# Recognition of a Paraburkholderia immunity protein by a nanobody

The starting design was a 118-residue nanobody that sat with all three CDR loops against a largely helical, acidic face of a contact-dependent growth inhibition system immunity protein from Paraburkholderia.

Target sequence: MNMIYKNLDEFLGAYFHQDWSEDEPTADRIVNKYLSEWPRGDALLALRELEDLLSKNHDETKLRELLDEMGCYYDPSGDAMTCTSWLSNVREKMATRLLE

Starting nanobody: QVQLVESGGGLVQPGGSLRLSCVDSRSRSGHAIMNWYRQAPGKERELVAALLGRYRTEYADSVKGRFTISRDNAKNTVYLQMRDLKPEDTAVYYCNLGTPKNPEDSPWGQGTQVTVSS

Computed backbone of the complex, before any changes:
Amino acid sequence: MNMIYKNLDEFLGAYFHQDWSEDEPTADRIVNKYLSEWPRGDALLALRELEDLLSKNHDETKLRELLDEMGCYYDPSGDAMTCTSWLSNVREKMATRLLE
Amino acid sequence: QVQLVESGGGLVQPGGSLRLSCVDSRSRSGHAIMNWYRQAPGKERELVAALLGRYRTEYADSVKGRFTISRDNAKNTVYLQMRDLKPEDTAVYYCNLGTPKNPEDSPWGQGTQVTVSS
């Protein structure tokens, strides 16, 4: 468990687990599933943590390490995305869905 | 298609213990949210415990300190460990994948009967 990003860790580890593609065919649909199922208040905490993570401007090597530490088995490079671009897209989707 | 199978119920004396199990017999993948509900005769189905994600648990006030929900990821099985059972705990117990606020978003299984009597 990542103690700094506890809520983001719960999101990524639970929804992007080892067999995540059996749950939904795409990473985007996994994020939709999380936002439809997870309590809104806790998802807002995960959003704030993701914003903080992105504000640190970590390089791709560090981001991959953090995603692995948080139990995320999804690899954005399989969809021609960097970890940064993928996480930025996730942040935007979460903000749109949660702050509407 | 999700098909939830509950097991582990039975007849037990007050103060006894039981461990219930829940598996999805149609899918190998884990589920991020698993809940236990119970329904006593003539009563509404009520939330007993919820496991959200890998670590977060929630309990009805009536079972706090006596019941523990947990997951064995190797077996893709969710458990409800019940201790210090009381006659009031007598019910059919069901697991469910929906959030506590939207339990009907997931199919219900057959349930497993727990009977607590002298």
């Amino acid at each position: 468990m990542n103690m700094i990003y506890k809520n983001l860790d719960e999101f990524l580890g639970a929804y992007f687990h080892q067999d995540w593609s059996e749950d939904e065919p795409t990473a985007d649909r996994i994020v939709n599933k999380y936002l439809s199922e997870w309590p809104r208040g806790d998802a807002l905490l995960a959003l704030r943590e993701l914003e903080d993570l992105l504000s640190k401007n970590h390089d791709e090597t560090k981001l991959r390490e953090l995603l692995d530490e948080m139990g995320c088995y999804y690899d954005p490079s399989g969809d021609a995305m960097t970890c940064t671009s993928w996480l930025s897209n996730v942040r935007e989707k979460m903000a749109t869905r949660l702050l509407e | 298609q999700v098909q939830l199978v509950e097991s582990g119920g039975g007849l037990v004396q007050p103060g006894g213990s039981l461990r219930l199990s829940c598996v999805d017999s149609r899918s190998r993948s884990g589920h991020a949210i698993m809940n236990w509900y119970r329904q006593a005769p003539g009563k509404e189905r009520e939330l007993v415990a919820a496991l959200l994600g890998r670590y977060r648990t929630e309990y009805a006030d009536s079972v706090k300190g006596r019941f523990t929900i947990s997951r064995d990821n190797a077996k893709n099985t969710v458990y409800l460990q019940m201790r210090d059972l009381k006659p009031e705990d007598t019910a059919v117990y069901y697991c469910n994948l929906g959030t506590p606020k939207n339990p009907e978003d997931s199919p219900w299984g057959q349930g497993t009967q727990v009977t607590v009597s002298s």

Every structure and outcome here reflects a prediction model's view of the interface, not a laboratory measurement. Numbering runs sequentially along each chain rather than by antibody convention.

In CDR1, R28 formed a salt bridge with target E22, S29 hydrogen-bonded to target D23, A32 rested on target Y15, and I33 lay against target E37 and W38. In CDR2, L52 met target W38 and P39, Y55 touched target M1, and R56 paired with target D42. Binder R54 lay across target G13 and A14, formed a salt bridge with target D9 and hydrogen-bonded to the backbone of target D9 and M70. From CDR3, T99 touched target E37.

Each mutant was made from, and compared with, the reference, meaning the best design so far.

## 1. I33F and Y55R

The model indicated that I33F with Y55R strengthened the interface. F33 kept the contacts with target E37 and W38, now through an aromatic ring. R55 still touched target M1 and added salt bridges to target D9 and E10. Both R55 and R54 gained backbone hydrogen bonds with target E10, although R54 left target A14. Either mutation could have been responsible, and both entered the reference.

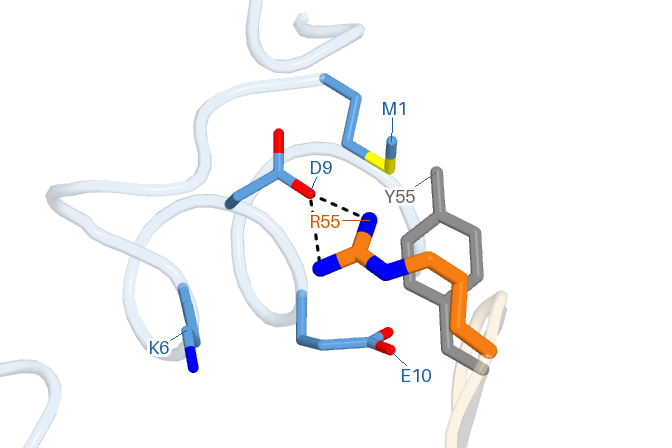
Y55R beside target M1, D9 and E10, with the old side chain gray, the new one orange and target residues blue. Dashes in these pictures mark polar contacts in a single prediction; the discussion ignores those that don't recur across predictions.

## 2. L52I and R54N

For the L52I and R54N mutant, predicted binding strength fell sharply, and no reliable pose emerged. L52 had touched target W38, while R54 had linked target D9, E10 and M70. Asparagine, short and neutral, probably could not sustain that network, though isoleucine may also have contributed. The reference stood.

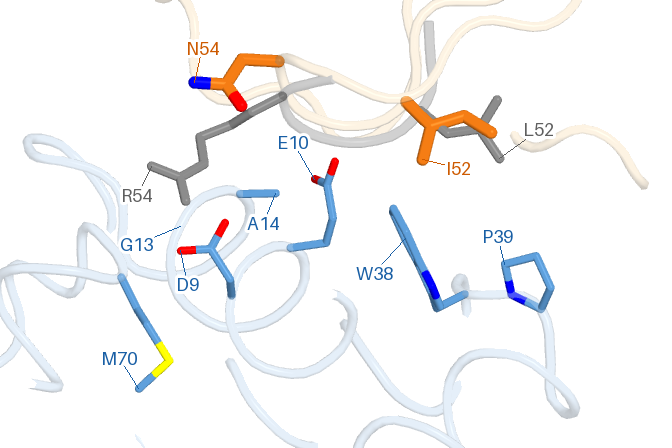
R54N and L52I laid onto the earlier pose, near target D9, E10, W38 and M70.

## 3. G30R and R55Y

The G30R and R55Y mutations seemed to help predicted binding. G30 had only grazed target H17 and D23, whereas R30 lay against that histidine and formed a salt bridge with target D19. The restored Y55 gave up arginine's salt bridges and rested on target M1 and E10, while R54 regained target A14. The new charge pair plausibly helped offset those lost. Both mutations were carried forward.

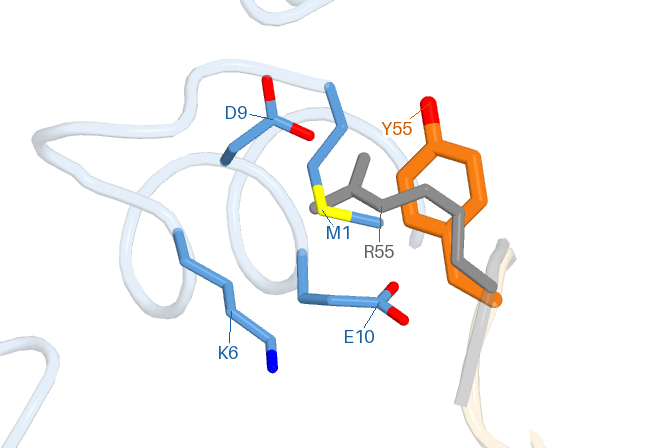
R55Y beside target M1, K6, D9 and E10.

## 4. F33H and G53M

The expected effect of F33H with G53M on affinity was severely detrimental, and the nanobody could not be placed with confidence. F33 had covered target E37 and W38, and G53 had sat close to target E10, A14 and W38. Methionine may have crowded that space, or histidine may have been too polar. Neither was kept.

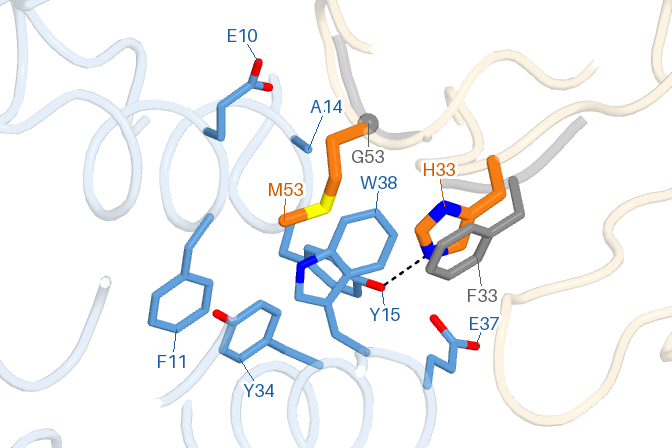
G53M and F33H near target E10, A14, E37 and W38.

## 5. L52M and K101R

L52M with K101R came out ahead in predicted binding. L52 had by now only brushed target E10 and W38, but the flexible M52 settled on target W38 and P39. R101 preserved lysine's hydrogen bond to the target L35 backbone and its contact with target S36, and also reached target E37 and W38. Fuller packing around the tryptophan offered a likely explanation. This mutant became the reference.

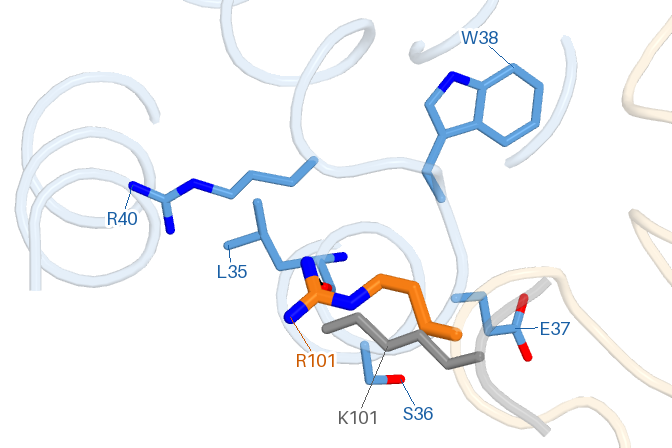
K101R beside target L35, S36, E37 and W38.

## 6. A32S and F33P

A32S with F33P registered a steep drop in computed affinity. The pose shifted: S32 left target Y15, and P33 met target A14 instead of E37 and W38. Binder R30 lost its hold on target H17, D19 and D23, and new contacts from binder H31 and Y55 did not compensate. Proline may have distorted the loop. The reference was retained.

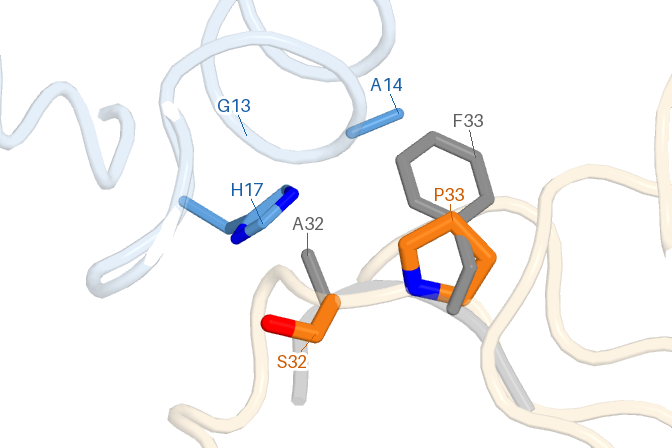
F33P and A32S near target G13, A14 and H17, with the old binder laid onto the new pose.

## 7. F33E and N102L

According to the model, F33E with N102L greatly weakened the interface. Neither new residue held a stable contact, although N102 had only skimmed target S36. Binder T99 left target E37, P100 left target P39, and R101 lost its bond to target L35. Repulsion between E33 and target E37 was a plausible cause. Both mutations were discarded.

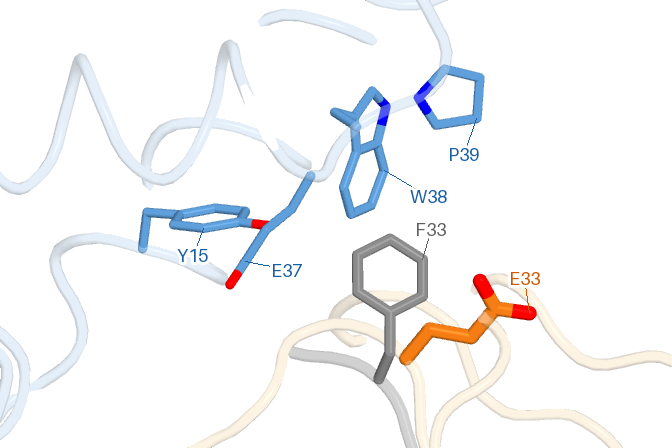
F33E near target Y15, E37, W38 and P39.

## 8. R30G and M52L

For the R30G and M52L mutant, modelled binding strength shrank markedly. Glycine surrendered the salt bridge with target D19 and barely reached target H17 and D23, while L52 kept target W38 but lost P39. These reversions suggested that one or both longer side chains mattered, and the reference kept them.

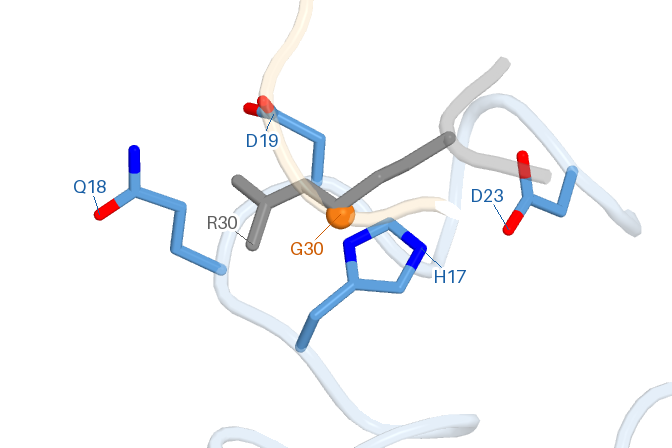
R30G beside target H17, D19 and D23.

## 9. R54I and Y55V

R54I and Y55V appeared to hurt predicted binding badly, leaving no trustworthy pose. Isoleucine could not reproduce arginine's side-chain bonds with target D9 and M70, and valine offered less surface than the tyrosine that had covered target M1 and E10. Either deficit might explain the result, and the pair was dropped.

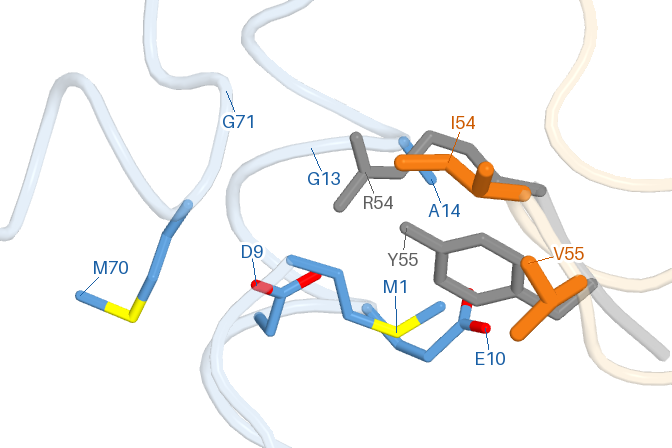
R54I and Y55V near target M1, D9, E10 and M70.

## 10. F33L and R54Q

The computed effect of F33L with R54Q on affinity was strongly unfavorable. L33 still touched target E37 and W38. Q54 retained target E10, G13 and A14 but lost the bonds to target D9 and M70, which pointed to arginine's charge and reach. However, M52 and R101 also withdrew from target W38, so the cause may have been shared. The reference was unchanged.

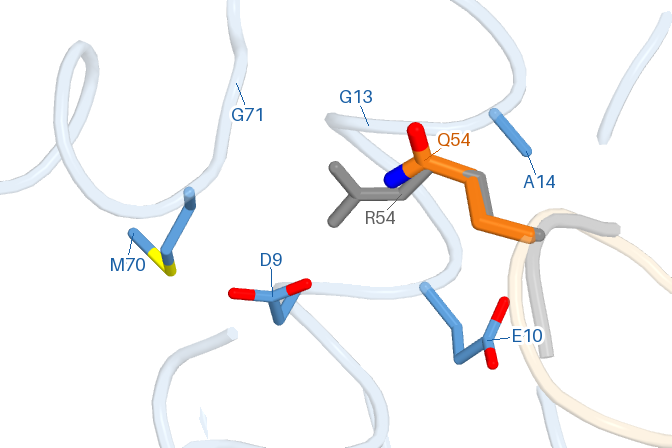
R54Q among target D9, E10, G13, A14 and M70.

## 11. F33V and R101N

F33V with R101N fell behind in predicted binding. V33 held target W38 but not E37, and N101 only grazed target L35, S36 and W38, without the hydrogen bond. Binder P100 also left target P39. Both side chains seemed too short to fill the site, and neither was adopted.

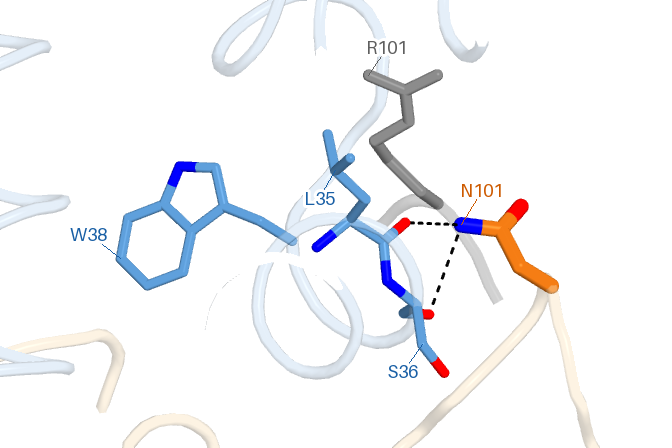
R101N near target L35, S36 and W38, with the old binder laid onto the new pose.

## 12. R28Q and G53L

R28Q with G53L sent computed affinity far down, and the pose became uncertain. Glutamine removed the charge that had paired with target E22, while leucine added bulk where glycine had approached target E10, A14 and W38. As with G53M, crowding was plausible but unproven. The reference stood.

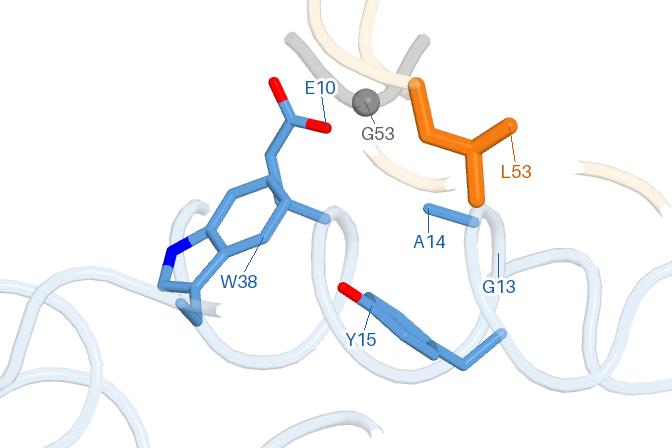
G53L laid onto the earlier pose, near target E10, A14 and W38.

## 13. F33Y and R101W

The model judged the interface much weaker with F33Y and R101W. Y33 kept the ring's contacts and added a hydrogen bond to the target E37 backbone. W101, however, exchanged arginine's contacts along target L35 to W38 for one with target P39, which binder P100 lost. That exchange seemed the likelier cause. Neither mutation was kept.

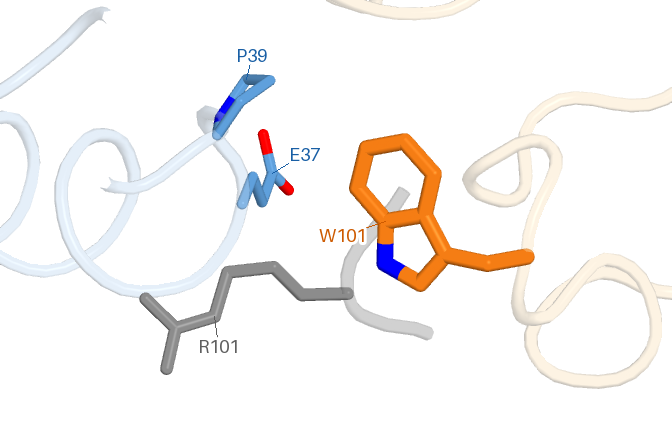
R101W near target E37 and P39, with the old binder laid onto the new pose.

## 14. A32Y and T99H

For the A32Y and T99H mutant, expected binding strength dropped steeply. Y32 kept target Y15, reached target A14, K33 and E37, and hydrogen-bonded to target D23, while H99 met target P39 instead of E37. Yet R30 lost its salt bridge with target D19, and M52 and P100 both left target P39. The larger residues apparently displaced more useful interactions and were set aside.

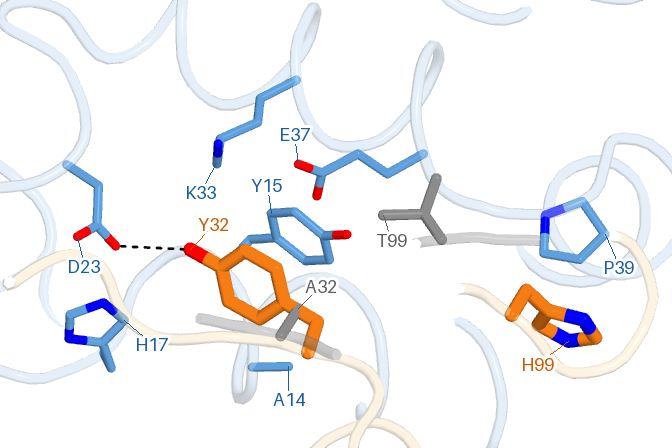
A32Y and T99H among target Y15, D23, E37 and P39.

## 15. M52F and R101K

M52F and R101K seemed to hurt modelled binding. The rigid F52 only skimmed target E10, W38 and P39. K101 kept the bond to target L35 but lost the packing against target S36, E37 and W38, suggesting that positive charge alone did not replace arginine's broad guanidinium group. The reference remained.

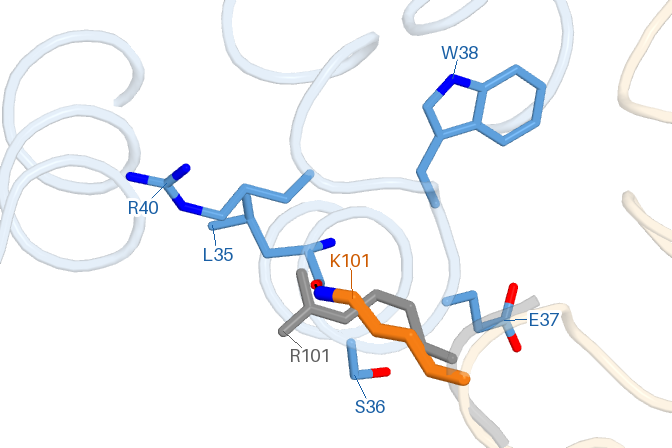
R101K beside target L35, S36, E37 and W38.

## 16. R30G and F33I

The predicted effect of R30G with F33I on affinity was highly detrimental. G30 lost target H17 and D19, and I33 retained only target W38. The loosening appeared to spread, since R54 left target A14 and R101 released target L35 and S36. Neither reversion was kept.

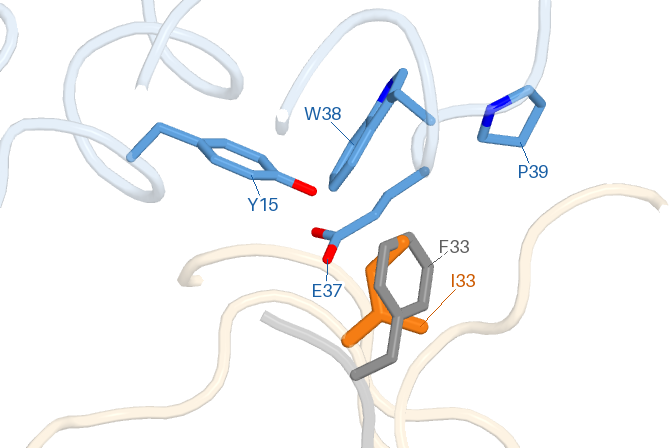
F33I near target Y15, E37, W38 and P39.

## The resulting design and the target's preferences

The best design was mutant 5, which differed from the start by G30R, I33F, L52M and K101R. Its predicted binding was far better than the start's, and its interface was modelled with confidence.

Final nanobody: QVQLVESGGGLVQPGGSLRLSCVDSRSRSRHAFMNWYRQAPGKERELVAALMGRYRTEYADSVKGRFTISRDNAKNTVYLQMRDLKPEDTAVYYCNLGTPRNPEDSPWGQGTQVTVSS

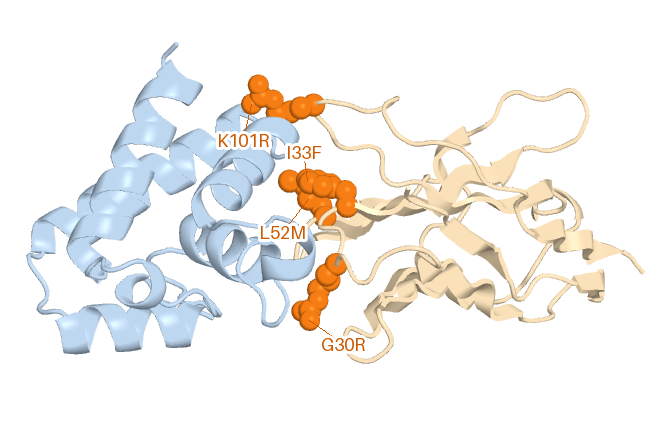
The whole final complex, with the target pale blue, the binder pale orange and the side chains from G30R, I33F, L52M and K101R as orange spheres.

Because mutations came in pairs, preferences at single positions remain inferences. The predictions favored binder arginines facing the target's carboxylates: R28 at E22, R30 at D19, R54 at D9 and R56 at D42. Every mutant that replaced R30 or R54 fared far worse. Charge was not needed everywhere, since tyrosine served at binder position 55.

Around target E37, W38 and P39, the predictions favored close packing by an aromatic F33, a flexible M52 and a long R101 that also bonded to the target L35 backbone, supported by binder T99 and P100.

They disfavored mutants with bulk at binder positions 32 or 53, proline or negative charge at 33, or any of the tested replacements for R101. Extra contacts brought no predicted benefit when they came at the expense of the established salt bridges and the packing around target W38 and P39.